# Reading a minibinder interface on a HEAT repeat protein

The target is a HEAT repeat domain-containing protein from a Planctomycetaceae bacterium.

Target sequence: MKIKAREAAERGLDDKSASVRIALARALCHLEHPEKALPVLINELKTGNQWERLQAAIVLDEIDEQARPVLEQMRVGLEFQEGFNARGKYRVRVMNRALNQLEGTNRTVQ

Starting minibinder: MDDDDDDDEREIIKEILKIFFKELEKDIEKLIEYFGDDDGGNKDDIIFLEQKIEQQKYFIENLN

Computed backbone of the complex, before any changes:
Amino acid sequence: MKIKAREAAERGLDDKSASVRIALARALCHLEHPEKALPVLINELKTGNQWERLQAAIVLDEIDEQARPVLEQMRVGLEFQEGFNARGKYRVRVMNRALNQLEGTNRTVQ
Amino acid sequence: MDDDDDDDEREIIKEILKIFFKELEKDIEKLIEYFGDDDGGNKDDIIFLEQKIEQQKYFIENLN
Repeated sequence: MKIKAREAAERGLDDKSASVRIALARALCHLEHPEKALPVLINELKTGNQWERLQAAIVLDEIDEQARPVLEQMRVGLEFQEGFNARGKYRVRVMNRALNQLEGTNRTVQ
Repeated sequence: MDDDDDDDEREIIKEILKIFFKELEKDIEKLIEYFGDDDGGNKDDIIFLEQKIEQQKYFIENLN
């Protein structure tokens, strides 16, 4: 079952739907196989629409220490400034929390 | 076993998506509560995000 779930999730990482890609990347992290998942999550954080970027940020925050190899790339989730709307402000705040936890800091953002 | 393997993979993916969107819904509710502003703008945030979640629930029901 876990091997079938891992293989299914890996094959779905190039699905046409960003939400499917993000969900399957999260599943791989939960199966302790983040290696293929992390690049997918970072790509969605960088290039997704506001909803997709929020979803990627939520997953990166949730997986905590597993995200450490892409810690510097996660900073892109802080620097996007399309103005403050619901998706943008929550993405920035979630990503700030994730980075504070990984770095042991207590920085604030708007 | 050939058709069963394809059905197993589809059901595995469907279950992963179901879990993801269920937990995403809870995470977003917590985000609004935890990170929301005190100036009353959170209502529009709640409405918008709940509409997106509802659209994704329909996506799961119509997968394939």

The site is largely helical. The binder's first helix runs from target K4 and R11, past A23 and R26, to W51, I58 and Y90. After a loop, its second helix returns along target A86, R87 and W51.

All structures and binding effects here are computed and would need experiments to confirm them. Every mutation is in the binder, and each mutant is built on and compared with the running best, initially the starting design.

## 1. I16Y + F21L + I32F + Q56Y

I16 touches target L24 and A27, F21 meets target S19, and I32 rests against target Y90. Q56 hydrogen-bonds to target S19 and touches W51. What happens when three of these become aromatic and the fourth loses its ring?

Prediction: The mutant scores far below the starting design. The model cannot place it reliably, so there are no new contacts to interpret. Crowding is possible, but no single mutation can be blamed.

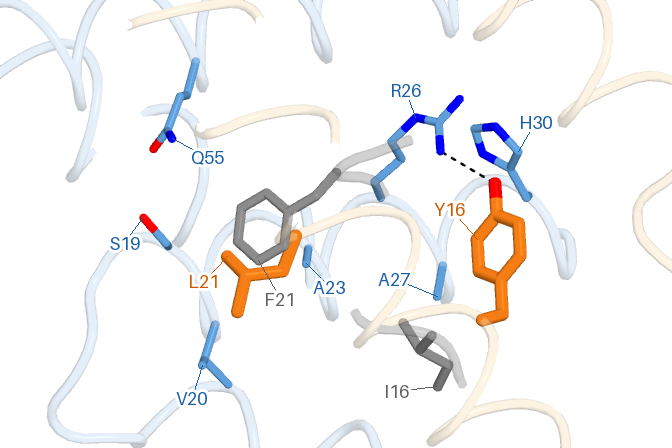
I16Y and F21L near target S19, A23 and A27, with old side chains gray, new ones orange and target residues blue. Dashes in these pictures mark polar contacts in a single prediction; the discussion ignores those that don't recur across predictions.

## 2. D27R + F35L + D38S + F48W

D27 touches target I58 and lies near the similarly charged E62. F35 covers target Y90, R93, V94 and R97, F48 meets target R87, and D38 has no regular partner. How does a charge reversal fare in this company?

Prediction: Predicted binding is improved, and the mutant becomes the running best. R27 forms a salt bridge with target D61, though it nears R97. L35 keeps target Y90 and R93, W48 spans target Q50, W51 and R87, and S38 stays free. Replacing repulsion with attraction at 27 plausibly helps, but the four mutations share the credit.

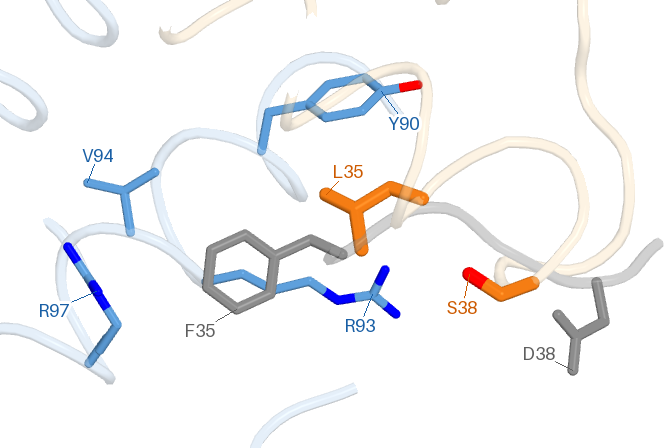
F35L and D38S, with target Y90, R93, V94 and R97.

## 3. W48E

W48 lies against target Q50, W51 and R87. Can a small acid stand in for a large ring?

Prediction: This mutant scores above the running best and replaces it. E48 forms a salt bridge with target R87, touches N85 and hydrogen-bonds to the backbone of A86 and R87. A carboxylate can accept bonds from backbone amides while pairing with arginine, which probably explains the gain. Binder R27 also switches from target D61 to E62.

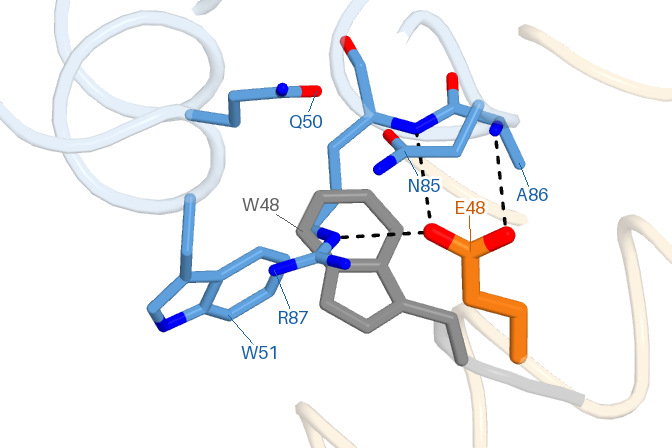
W48E among target Q50, W51, N85, A86 and R87.

## 4. D5K + D6F + E48W + F59N

D5 grazes target K4, D6 has no partner, E48 holds target A86 and R87, and F59 touches target V20. What if tryptophan returns with three other mutations?

Prediction: Predicted binding is weaker. W48 recovers its earlier contacts at the expense of the glutamate's polar bonds, while K5, F6 and N59 find no lasting partners. This agrees with the previous comparison at 48, although losing the target V20 contact may also matter.

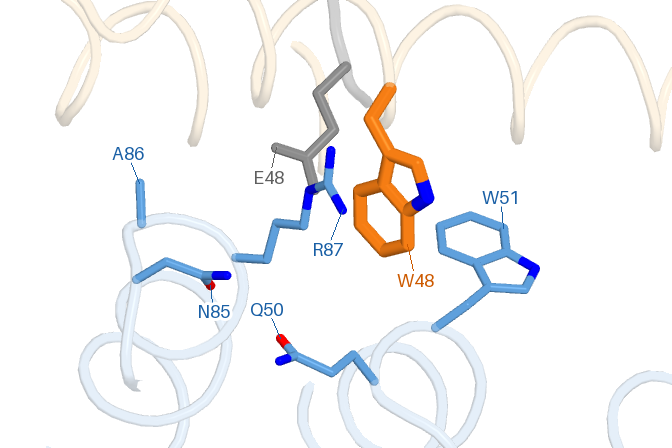
E48W beside target W51, A86 and R87.

## 5. F21Y

F21 sits against target S19. What is one added hydroxyl worth?

Prediction: Predicted binding is essentially unchanged, and F21 stays. Y21 hydrogen-bonds to target S19 and Q55, but those bonds may only repay the cost of stripping water from the polar groups.

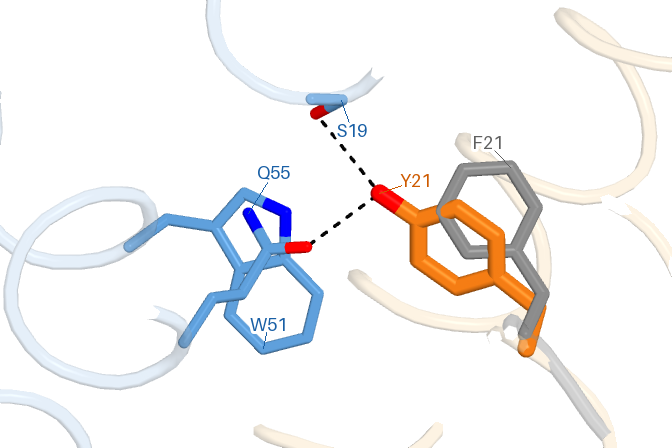
F21Y near target S19, W51 and Q55.

## 6. I32A

I32 leans on target Y90. Does the size of this side chain matter?

Prediction: The mutation is predicted to diminish binding sharply. A32 still reaches target Y90, and binder D37 gains a hydrogen bond to it, but D37 and the L35 backbone both lose their bonds to target R93. Isoleucine's bulk probably fills space that supports this end of the interface.

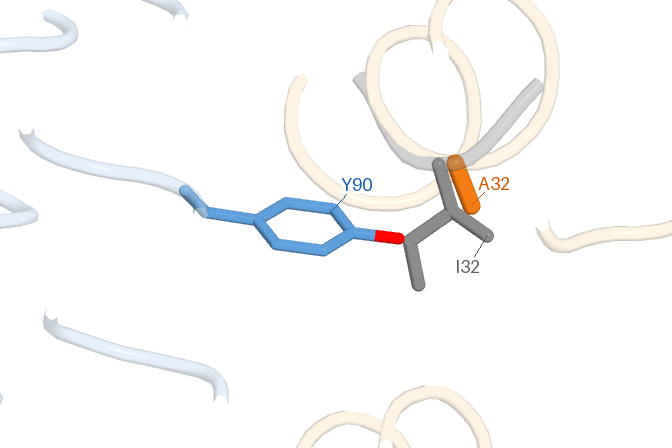
I32A against target Y90.

## 7. L31K + D37I + K52H + F59D

L31 nestles among target I58, Y90 and V94, and D37 pairs with target K89 and R93. K52 touches target W51 near R87, while F59 meets target V20. Can charged and nonpolar residues be redistributed this way?

Prediction: The mutant is far less likely to bind, by the model, and has no dependable docked position. Putting charges at two hydrophobic contacts while removing salt bridges is a plausible cause.

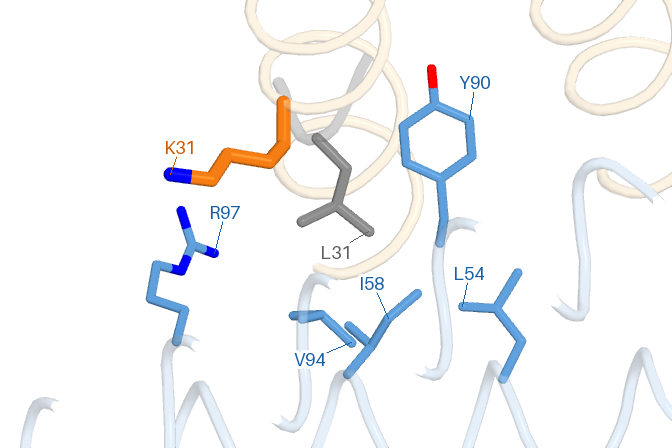
L31K near target I58, Y90 and V94, with the mutant laid onto the earlier design's pose.

## 8. E9K + Y34K + D45N + K52E

E9 pairs with target R11, and Y34 brushes target R97. D45 bonds to target K89 and Y90, and K52 lies near target R87. Where does rearranging these charges lead?

Prediction: Predicted binding is greatly reduced. K9 pairs with target E7 but sits beside R11, and K34 makes no regular contact. E52 gains a salt bridge to target R87, while N45 loses both of the aspartate's polar bonds. The new pairs apparently do not offset the losses.

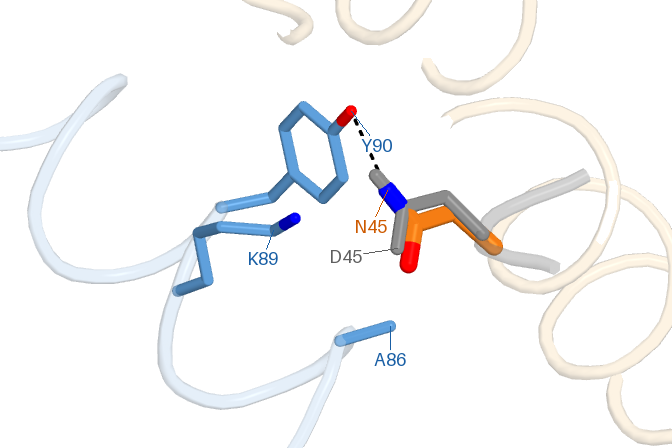
D45N beside target A86, K89 and Y90.

## 9. I19S + F21Y + D37K + E48F

I19 grazes target R26, and F21 meets target S19. D37 pairs with target K89 and R93, and E48 with target R87. How much rests on these two acids?

Prediction: The mutant scores well below the running best. Binder S19 hydrogen-bonds to target R26, but Y21 only skims target S19, K37 disengages, and F48 touches target W51 and R87 without polar bonds. Since F21Y alone is neutral, the lost acids are the likelier culprits.

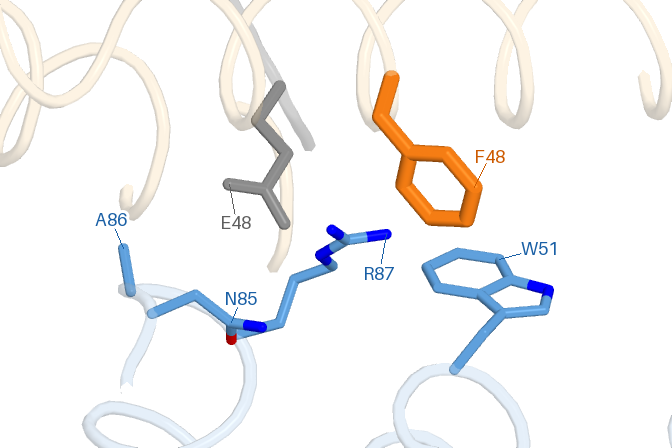
E48F near target W51, A86 and R87.

## 10. I12L + L24Y + D37N + L49M

I12 contacts target K4 and A5, and binder L24 meets target W51, Q55 and I58. D37 pairs with target K89 and R93, while L49 touches target A86, R87 and Y90. Are these substitutions interchangeable with the originals?

Prediction: Predicted binding is much weaker, and no trustworthy complex emerges. A ring at 24 and a neutralized 37 are both suspects, but their effects cannot be separated here.

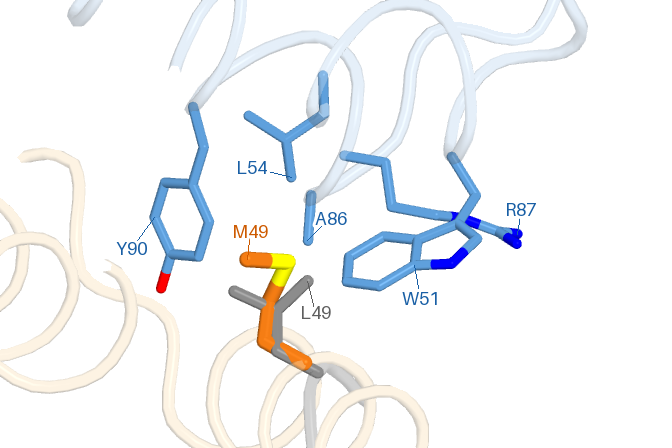
L49M among target W51, A86, R87 and Y90.

## 11. D4G

D4 lies near the start of the first helix, without a consistent target partner. Does removing its side chain register?

Prediction: The mutant scores about level with the running best, which is retained. G4 makes no lasting contact either, suggesting that this side chain contributes little.

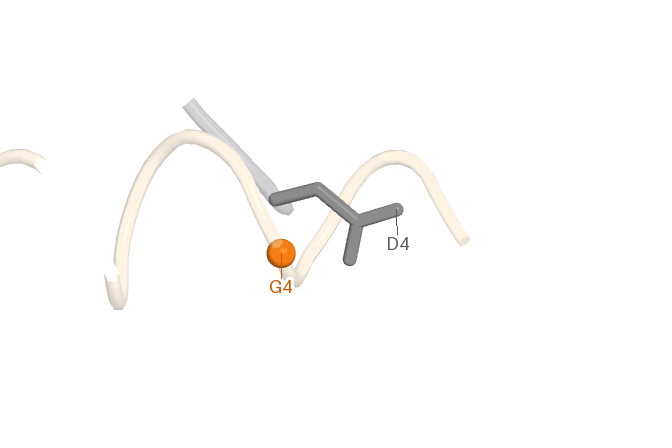
D4G, with no target residue close enough to be drawn.

## 12. L24F

Binder L24 sits among target W51, Q55 and I58. What does a larger hydrophobic side chain do here?

Prediction: Predicted binding is reduced by a wide margin. F24 keeps those neighbors and adds target L54, yet binder E23 leaves target R26 and binder R27 shifts from target E62 to D61. The ring may be too bulky to let the helix sit as before. More contacts need not mean a better fit.

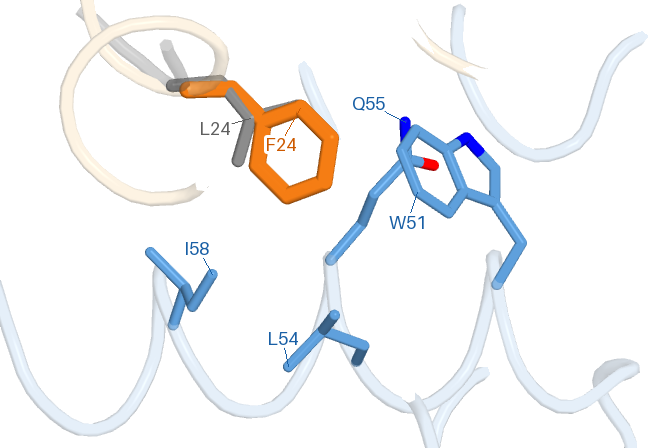
L24F among target W51, L54, Q55 and I58.

## 13. I16L + F21L + Y34R + Q56H

I16 touches target L24 and A27, F21 meets target S19, and Y34 skims target R97. Q56 hydrogen-bonds to target S19. How does the interface respond to these new shapes?

Prediction: By the model, binding becomes much less likely. L16 keeps only target A27, L21 and R34 lack stable partners, and H56 hydrogen-bonds to target W51 instead of S19. Thinner packing along the first helix may be responsible.

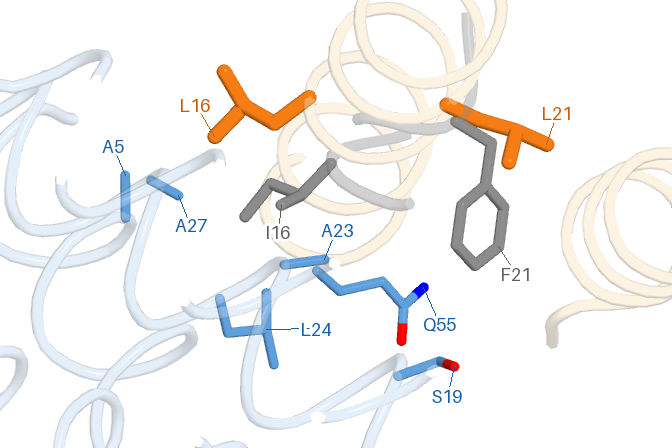
I16L and F21L near target S19, L24 and A27.

## 14. L35F

L35 touches target Y90, R93 and V94, and its backbone hydrogen-bonds to R93. What happens when the original phenylalanine alone is restored?

Prediction: Predicted binding is weaker. F35 keeps the backbone bond but trades target V94 for R97. Leucine seems the better fit, although the starting design's F35 does reach V94, so contacts explain the difference only partly.

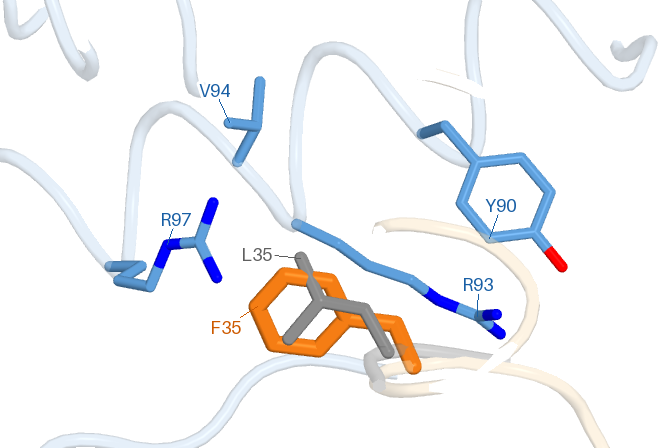
L35F against target Y90, R93, V94 and R97.

## 15. M1Y + I19R + L24Q + E48S

M1 has no regular partner, and I19 brushes target R26. Binder L24 meets target W51, Q55 and I58, while E48 holds target A86 and R87. Can other polar side chains serve here?

Prediction: This mutant scores far below the running best and cannot be docked with confidence. Likely burdens include a polar group at hydrophobic position 24, the lost acid at 48 and a positive charge near target R26.

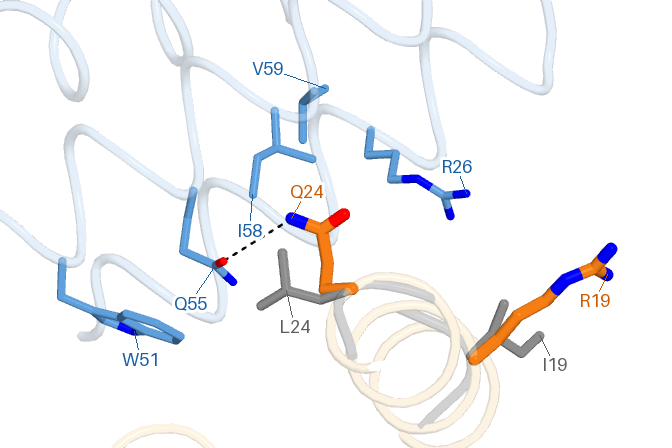
L24Q and I19R near target R26, W51, Q55 and I58.

## 16. E23Q + D37N + E48H + K52R

E23 touches target R26, and K52 touches target W51. D37 and E48 pair with target K89, R93 and R87. Will polarity do the work of negative charge?

Prediction: The combination is predicted to diminish binding greatly. Q23 and R52 keep their neighbors, but N37 and H48 hold no consistent contacts. This basic patch appears to favor true acids.

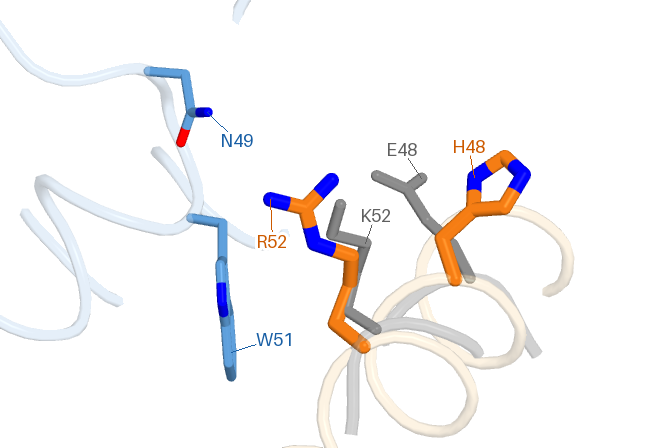
E48H and K52R near target N49 and W51, with the old binder laid onto the new pose.

## 17. M1N + F20Y + E48F + F59N

M1 is free, while F20 lies across target I22, A23, R26 and Q55. E48 pairs with target R87, and F59 touches target V20. What is the balance of these four mutations?

Prediction: Predicted binding is far weaker. Y20 hydrogen-bonds to target Q55, but N1, F48 and N59 have no firm partners. Binder D45 also loses its bonds to target K89 and Y90, suggesting that the second helix loosens.

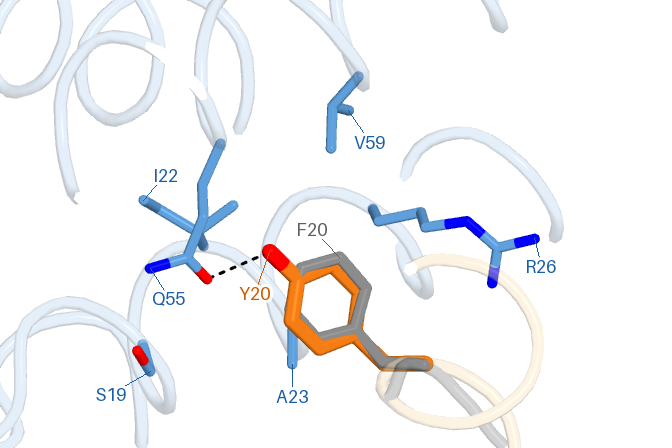
F20Y among target I22, A23, R26 and Q55.

## 18. E9R + E23R + N42S + I53G

E9 pairs with target R11, and E23 touches target R26. N42 and I53 lightly contact target Y90 and W51, respectively. How do two arginines and two smaller residues fare?

Prediction: The mutant is much less likely to bind, by the model. R9 and R23 each face a target arginine, while S42 and G53 lose touch. Repulsion is a likely cause, and glycine may also destabilize the second helix.

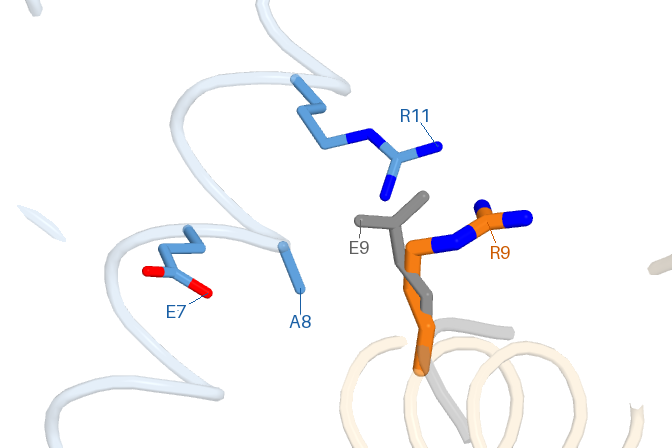
E9R near target E7, A8 and R11.

## 19. I12L + L31E + E48R + F59L

I12 meets target K4 and A5, and L31 sits among target I58, Y90 and V94. E48 pairs with target R87, and F59 touches target V20. What follows from an acid at 31 and a base at 48?

Prediction: Predicted binding is sharply reduced. E31 pairs with target R97 but abandons I58 and V94, and R48 disengages. L12 keeps only target A5, while L59 just grazes target S17. The new salt bridge probably cannot repay these losses.

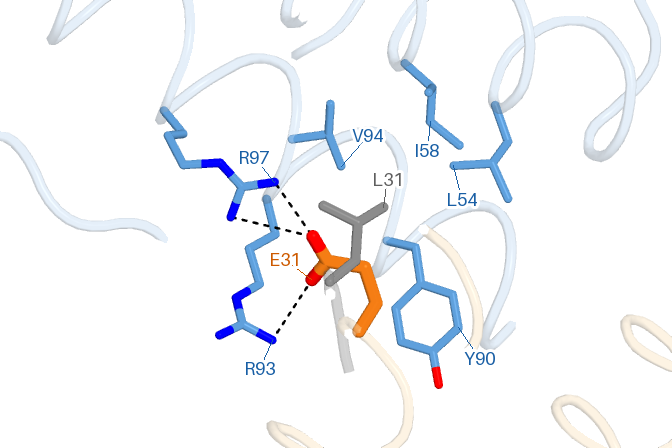
L31E among target I58, Y90, V94 and R97.

## What this target wants

The best design overall is the third mutant, which differs from the start by D27R + F35L + D38S + F48E. It scores far above the starting design, with a confidently modelled interface.

Final sequence: MDDDDDDDEREIIKEILKIFFKELEKRIEKLIEYLGDSDGGNKDDIIELEQKIEQQKYFIENLN

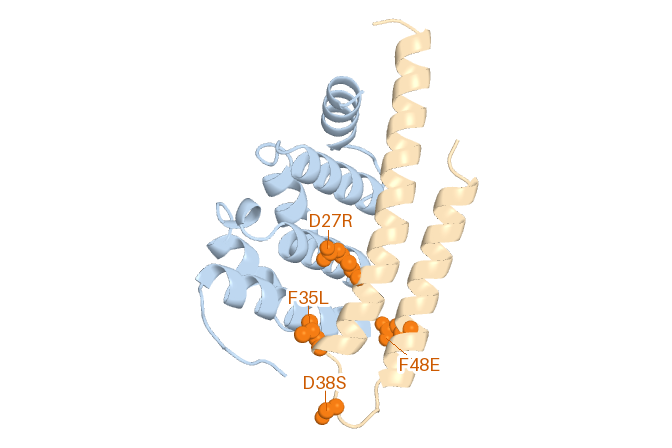
The final complex, with the target pale blue, the binder pale orange and side chains that differ from the start as orange spheres.

The predictions favor a hydrophobic face on the first helix with closely fitted side chains. Single mutations support leucine over phenylalanine at binder positions 24 and 35, and isoleucine over alanine at 32, against target W51, I58 and Y90. Binder I12, I16, F20, I28 and L31 complete that face, with L49 and F59 on the second helix, though none is tested alone. Position 21 accepts either phenylalanine or tyrosine.

Around this face, the predictions favor complementary charges. The clearest case is glutamate at binder position 48, bonding to target R87 and the nearby backbone. Combined mutations also point toward acids at 9, 37 and 45, facing target R11, K89 and R93, and toward arginine at 27, near target E62.

By the model, the things to avoid are extra bulk at 24 or 35, too little at 32, polar residues in the hydrophobic face, and positive charges opposite the target's arginines and lysines.